A tryptophan near the C-terminal end of arsenate reductase from Pseudomonadota marks this site, which also takes in the enzyme's N-terminus and an acidic helix end. The binder is a helical, 77-residue minibinder. Every structure and outcome here is computed rather than measured.

Target sequence: MLKEYKATIYHNPACGTSRNVLKVMEDAGYQVEIIEYLKTGWNKEVLTSLLEQAGLTPKSALRVNKTPAESLGLTAENVKEKQILDAMIQYPELVNRPLVKTDRGVKMCRPSEQVLSLLEIWPQGPYYKEDGEMMIDEHNQIVNSSK

Starting binder: NEARFQQQANRILNRLRRLRQDREEARRYSRRQLRQMFREGMRELRRLARQAGISPGEAEEVYQVLRREFEKLLRSL

A model of the two together, with the target as the first chain:
């Protein structure tokens, strides 16, 4: 009988990190539910639960570059976490990506090799990111990226 | 070995299930292309079973699961 490995990815297909994470999970043999959060938006209770499980706050999960975070005042010294969370519901792009959930937990997988700690099984090394950078070496160990 | 056989079987299964759930993606392939893709995947799976020394009975159980999922995909088209 086949052992099934399931995961959920909150995915942005325009993001290289998000694409690398999805690809390695699929190549590892995971059945991946893909949620394009920019299209669906975030449910507040779901996002709150995901961030808590990942050990993150809205502030630590906030995407600043290429978002309205600064213009919305979300980078201000005295901003409240509730303000950031409420904005994330209105502007889904404010949440960094990708968030990944497996039976092992939830993690913000940036850089992409962070996903490997959530996986019970990995692709055979050597394994490469789409830009040719090695993710898993020939000894089946993680290659940490400085980028 | 046995982990690699399981991994390849899961990759085939997950692909078949995704194509069945996403009809727009499935329609990008002809029935002939789908048969060829499945045949190629199964050929590799049989190779891995031989390399891992998996019993014919255990391997056949996996093959039948995959064949049933492939038949479901074709019927859904």
């Amino acid at each position: 009988m086949l052992k099934e490995y399931k995961a959920t990815i909150y995915h942005n297909p325009a993001c290289g990190t998000s694409r690398n994470v999805l690809k390695v999970m699929e190549d590892a043999g995971y059945q991946v539910e893909i949620i394009e959060y920019l299209k669906t938006g975030w449910n507040k209770e779901v996002l709150t639960s995901l961030l808590e499980q990942a050990g993150l706050t809205p502030k630590s999960a906030l995407r600043v570059n290429k978002t309205p975070a600064e213009s919305l005042g979300l980078t201000a010294e005295n901003v409240k976490e509730k303000q950031i969370l409420d904005a994330m519901i209105q502007y889904p792009e404010l949440v960094n990506r990708p968030l990944v959930k497996t039976d092992r937990g939830v993690k913000m997988c940036r850089p992409s090799e962070q996903v490997l700690s959530l996986l019970e099984i990995w692709p055979q090394g050597p394994y490469y990111k789409e830009d040719g950078e090695m993710m898993i070496d020939e000894h089946n160990q993680i290659v940490n990226s400085s980028k | 070995n046995e982990a690699r056989f399981q991994q390849q079987a899961n990759r085939i299964l997950n692909r078949l299930r995704r194509l069945r759930q996403d009809r727009e993606e499935a329609r990008r392939y002809s029935r002939r292309q789908l048969r060829q893709m499945f045949r190629e995947g199964m050929r590799e799976l049989r190779r891995l079973a031989r390399q891992a020394g998996i019993s014919p009975g255990e391997a056949e159980e996996v093959y039948q699961v995959l064949r049933r999922e492939f038949e479901k995909l074709l019927r859904s088209l």

Problem: What does R4->E do, early in the binder's first helix?

Solution: It comes out far behind in the prediction. The arginine hydrogen-bonds to the target's Q124 and W122 backbone, while the glutamate variant cannot be reliably placed. Losing a long, positive hydrogen-bond donor is a plausible cause.

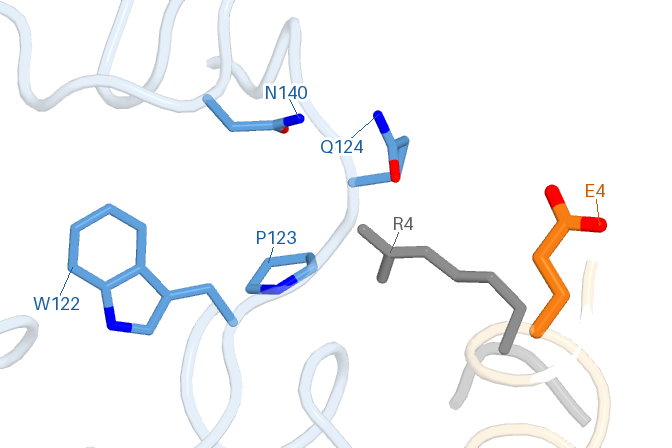
R4->E near target W122 and Q124, with the old side chain gray, the new one orange and target residues blue. These views use one predicted model apiece and draw its polar contacts as dashes; the discussion ignores those that don't recur across predictions.

Problem: How does N10->L fare, further along that helix?

Solution: It is a predicted gain and enters the working design. The asparagine hydrogen-bonds to the target's K3 backbone and rests on G29. Leucine gives up the bond but lies against L2, Y5 and G29, suggesting that this patch prefers a nonpolar partner.

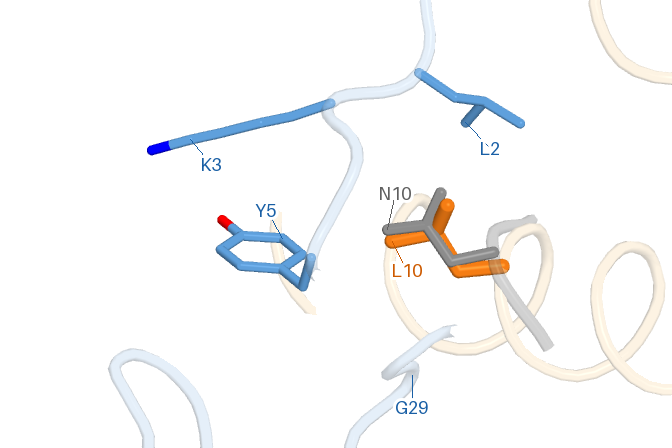
N10->L among target L2, K3, Y5 and G29.

Problem: What about A3->L + V65->Y, in the first and fourth helices?

Solution: The pair is computed to be favorable, and both changes stay. Neither old residue holds a lasting contact, whereas binder L3 reaches target I121 and binder Y65 reaches target M1. Larger side chains probably cover more nonpolar surface, though their contributions cannot be separated.

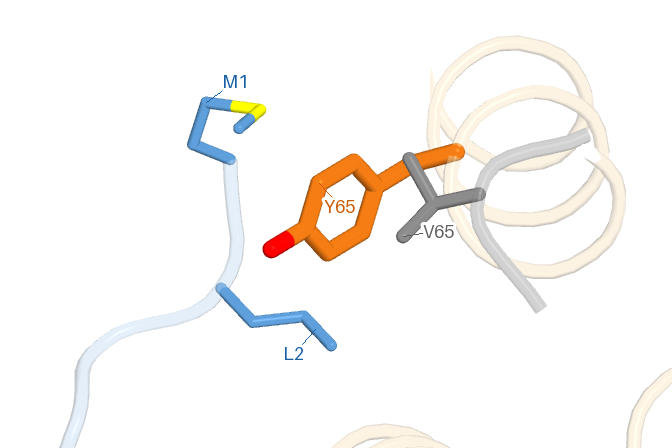
V65->Y beside target M1 and L2.

Problem: Where does R4->T + Q6->L lead, in the first helix?

Solution: To a predicted loss. Binder R4 leans on target Q124, which the shorter threonine only grazes. Position 6 trades faint contact with target K3 and Y5 for faint contact with L2. Reach at position 4 may matter, but either change could be responsible.

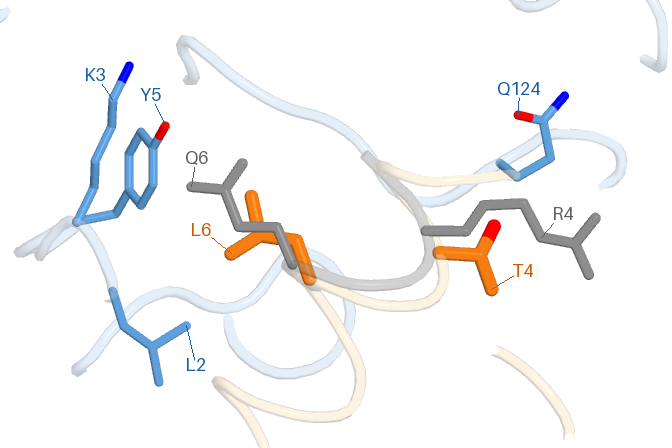
R4->T + Q6->L with target L2, K3, Y5 and Q124.

Problem: How does L19->R + L66->V turn out, in the first and fourth helices?

Solution: It falls far behind in the prediction. Neither position holds the target before or after, and the small shifts elsewhere do not explain the result. Replacing leucines may disturb the binder's own packing.

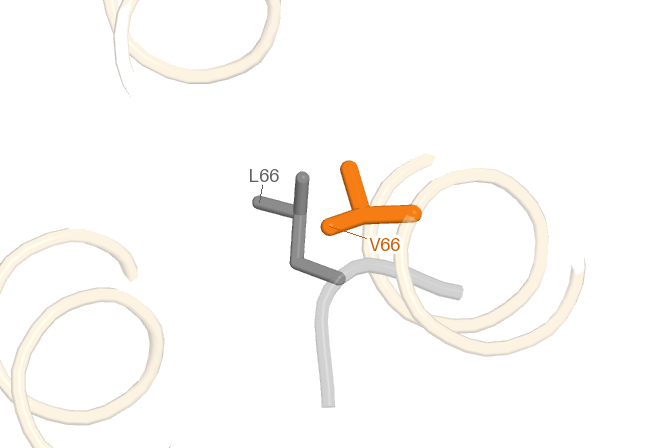
L66->V, with no target residue close enough to draw.

Problem: What does R67->E do in the fourth helix?

Solution: The prediction is essentially level, so R67 stays. Neither side chain engages the target, which probably explains why reversing the charge matters so little.

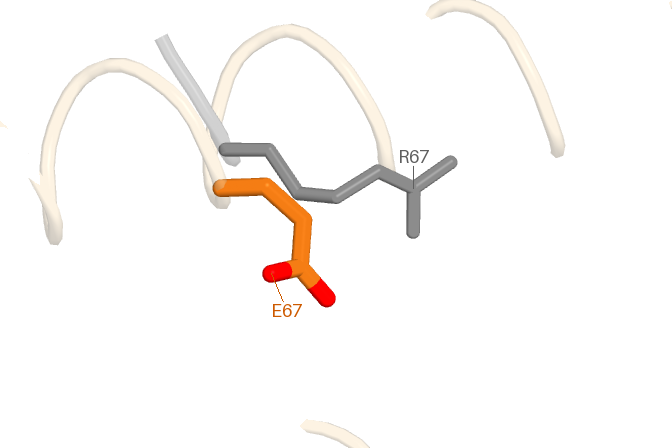
R67->E, with no target residue in range.

Problem: What follows from Q7->L + R11->L, a helical turn apart?

Solution: A large predicted loss, with no dependable binding arrangement. In the working design, Q7 hydrogen-bonds to the backbone of target A28 and W122, and R11 to that of D27. Leucine side chains cannot make these bonds, which likely undermines the fit.

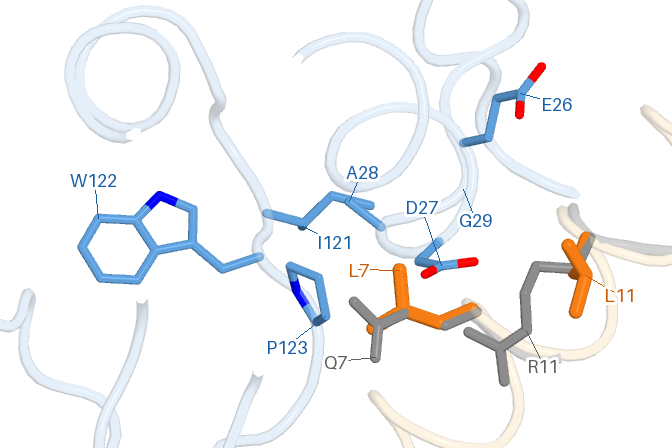
Q7->L + R11->L overlaid on the earlier pose, near target D27, A28 and W122.

Problem: How does R20->V + E60->Q + L66->V fare?

Solution: It comes out ahead in the prediction, and all three changes join the working design. Positions 20 and 60 stay clear of the target, while V66 just brushes target L2. Elsewhere, binder Q6 settles against L2, L10 adds contact with E4, and R11 trades its D27 backbone bond for a salt bridge. Binder R4 and A9 lose their packing on Q124 and L2.

The benefit may be indirect, and no single change earns the credit. Since L66->V is tolerated here, L19->R becomes the likelier cause of the fifth round's loss.

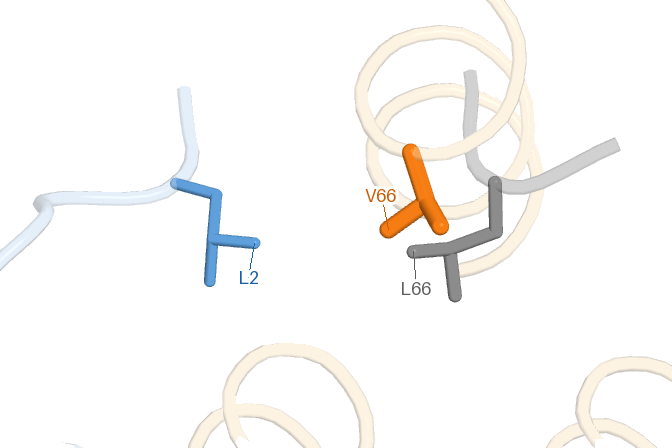
L66->V beside target L2.

Problem: What does E40->A do in the third helix?

Solution: It is computed to be neutral and is not kept. Position 40 makes no lasting target contact with either side chain. Binder R11 switches back to the D27 backbone, apparently at little cost.

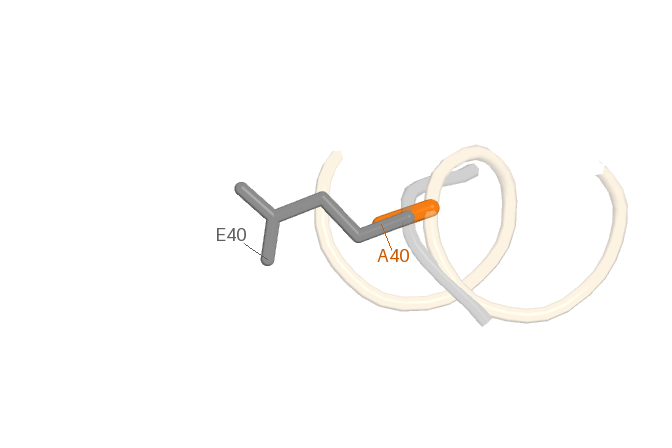
E40->A, with no target residue nearby.

Problem: What comes of L3->T + R17->T + E61->R?

Solution: The set is computed to be strongly unfavorable, leaving the binder's placement uncertain. Beforehand, L3 covers target I121, R17 pairs with E4 and hydrogen-bonds to Q31, and E61 skims M1. Threonine is probably too short for the first two roles, though the blame cannot be apportioned.

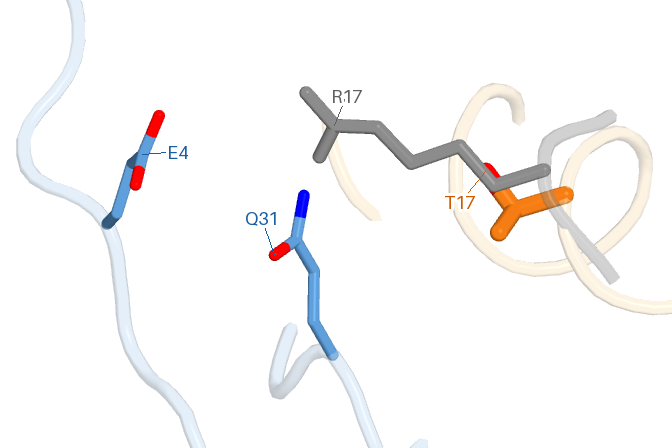
R17->T near target E4 and Q31.

Problem: How does L34->F fare in the third helix?

Solution: The prediction hardly moves, and L34 stays. Neither residue engages the target, and renewed contact between binder R4 and target Q124 brings no evident benefit.

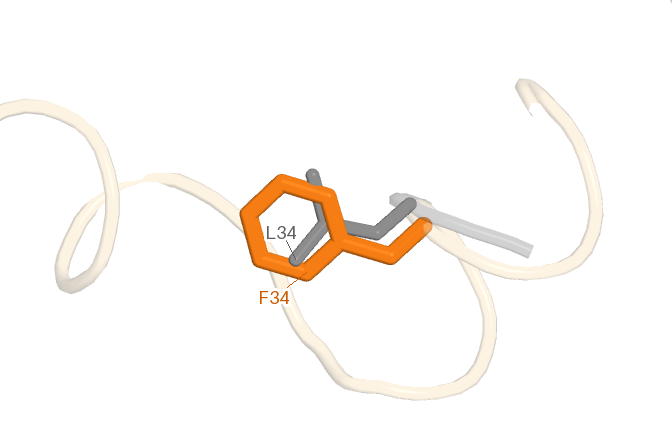
L34->F, with no target residue close enough to show.

Problem: What happens with R17->Y + R18->Y, neighbors in the first helix?

Solution: The predicted loss is large. The arginines form salt bridges with target E4 and E26, and R18 also bonds to the V32 backbone and lies against I34. Y17 merely rests on Q31, and Y18 holds nothing. Neutral rings seem poor substitutes for positive charges beside these glutamates.

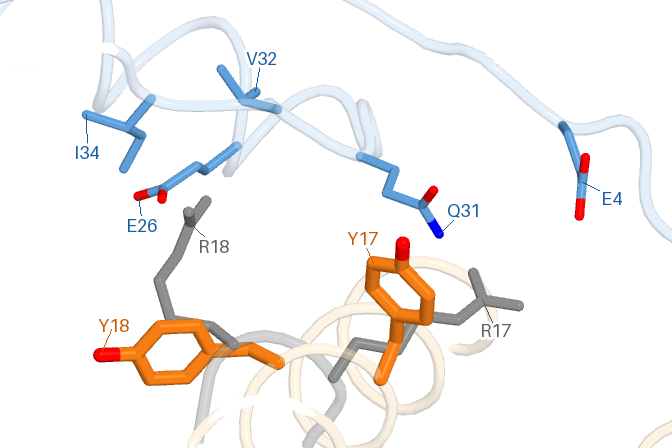
R17->Y + R18->Y with target E4, E26, Q31, V32 and I34.

Problem: What is the effect of V62->T + Y65->L in the fourth helix?

Solution: The pair comes out behind in the prediction. Position 62 only grazes target L2 either way. Y65 now spans target M1, L2 and E4 and hydrogen-bonds to E4, but leucine just skims L2. Binder R17 also loses its bonds to E4 and Q31. The missing ring and hydroxyl are the likelier cause.

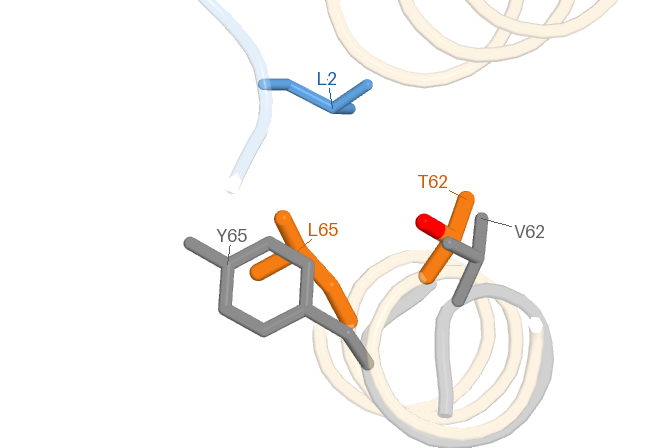
V62->T + Y65->L near target L2, with the old binder overlaid on the new pose.

Problem: How does L13->N + Y65->R turn out?

Solution: It is computed to be strongly unfavorable. Position 13 loses its light touch on target E4, and R65 only brushes L2 and E4, forming no salt bridge. Length and charge apparently cannot replace the tyrosine's broad contact, although asparagine may also weaken the first helix.

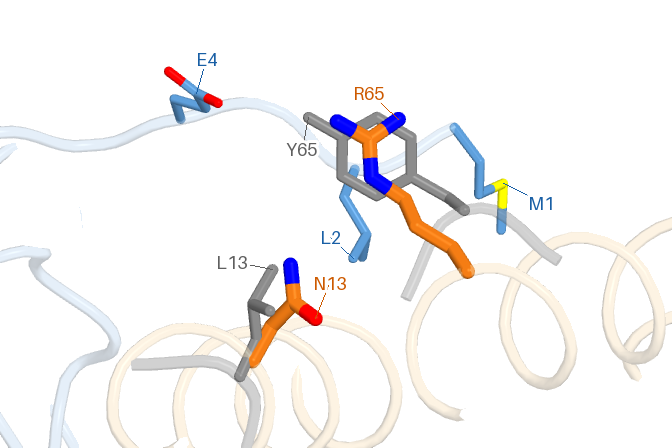
L13->N + Y65->R near target M1, L2 and E4.

Problem: What does R11->E + N14->D + E69->K do?

Solution: It lands far behind in the prediction, without a trustworthy pose. R11 had paired with target D27, and N14 had bonded to the G29 and Y30 backbone. Two new acids beside the target's E26 and D27 probably outweigh any relief from removing binder E69, which sits near the like-charged target E4.

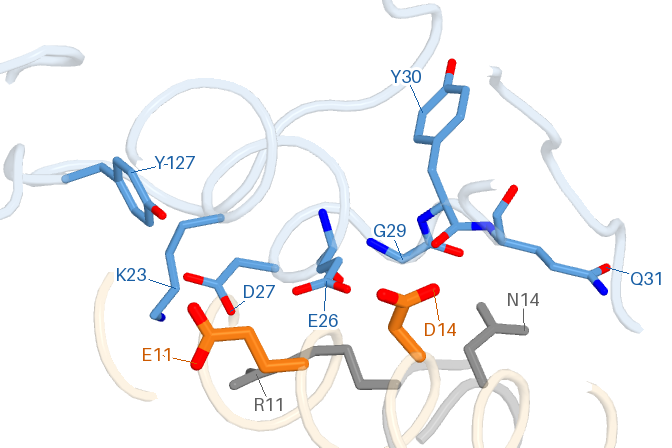
R11->E + N14->D overlaid on the earlier pose, near target E26, D27, G29 and Y30.

Problem: Where does Q7->I + Y65->I + E69->Q lead?

Solution: To a large predicted loss. I7 touches its surroundings only lightly and lacks glutamine's backbone bonds to target A28 and W122. I65 and Q69 hold no target contact. Giving up both Q7 and Y65 likely costs more than neutralizing E69 could return.

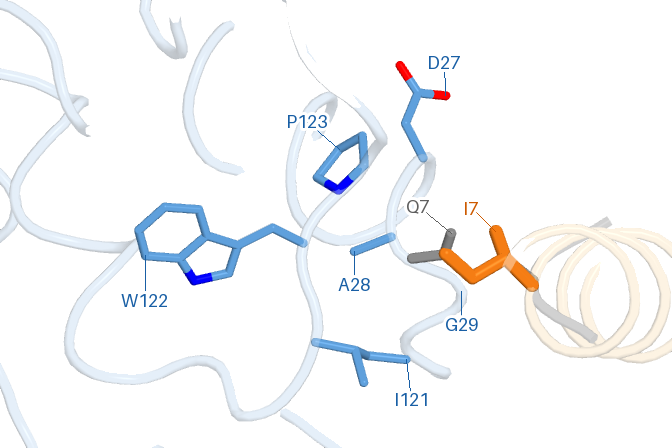
Q7->I among target D27, A28, G29, I121 and W122.

The best design overall comes from the eighth round and is far ahead of the start in the prediction, with a confidently modelled interface. It carries A3->L + N10->L + R20->V + E60->Q + V65->Y + L66->V.

Final binder: NELRFQQQALRILNRLRRLVQDREEARRYSRRQLRQMFREGMRELRRLARQAGISPGEAQEVYQYVRREFEKLLRSL

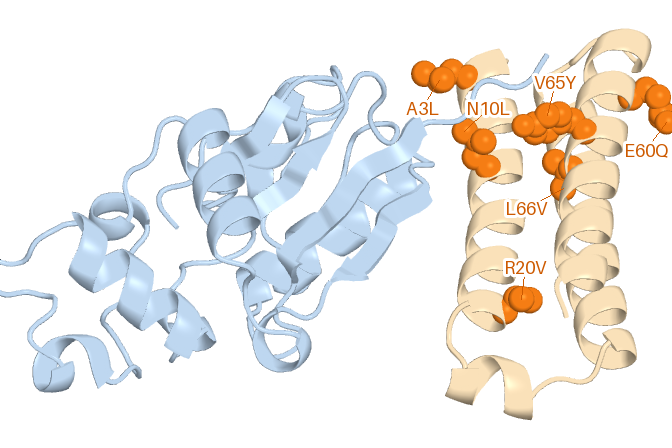
The final complex, with the target pale blue, the binder pale orange and changed side chains as orange spheres.

The predictions favor a first helix that mixes nonpolar contact with well-placed hydrogen bonds. The clearest single gain is leucine at binder position 10, against target L2, Y5 and G29. Evidence from combined changes also supports leucine at 3 for I121, glutamine at 7 and asparagine at 14 for the target's backbone, and arginines at 11, 17 and 18 for D27, E4 and E26. From the fourth helix, tyrosine at 65 suits M1, L2 and E4.

The predictions disfavor glutamate at binder position 4, and combinations that put acids at 11 and 14, aliphatic residues at 7, or leucine, isoleucine or arginine at 65. Away from the interface, the changes at 34, 40 and 67 appear tolerated, but arginine at 19 is suspect.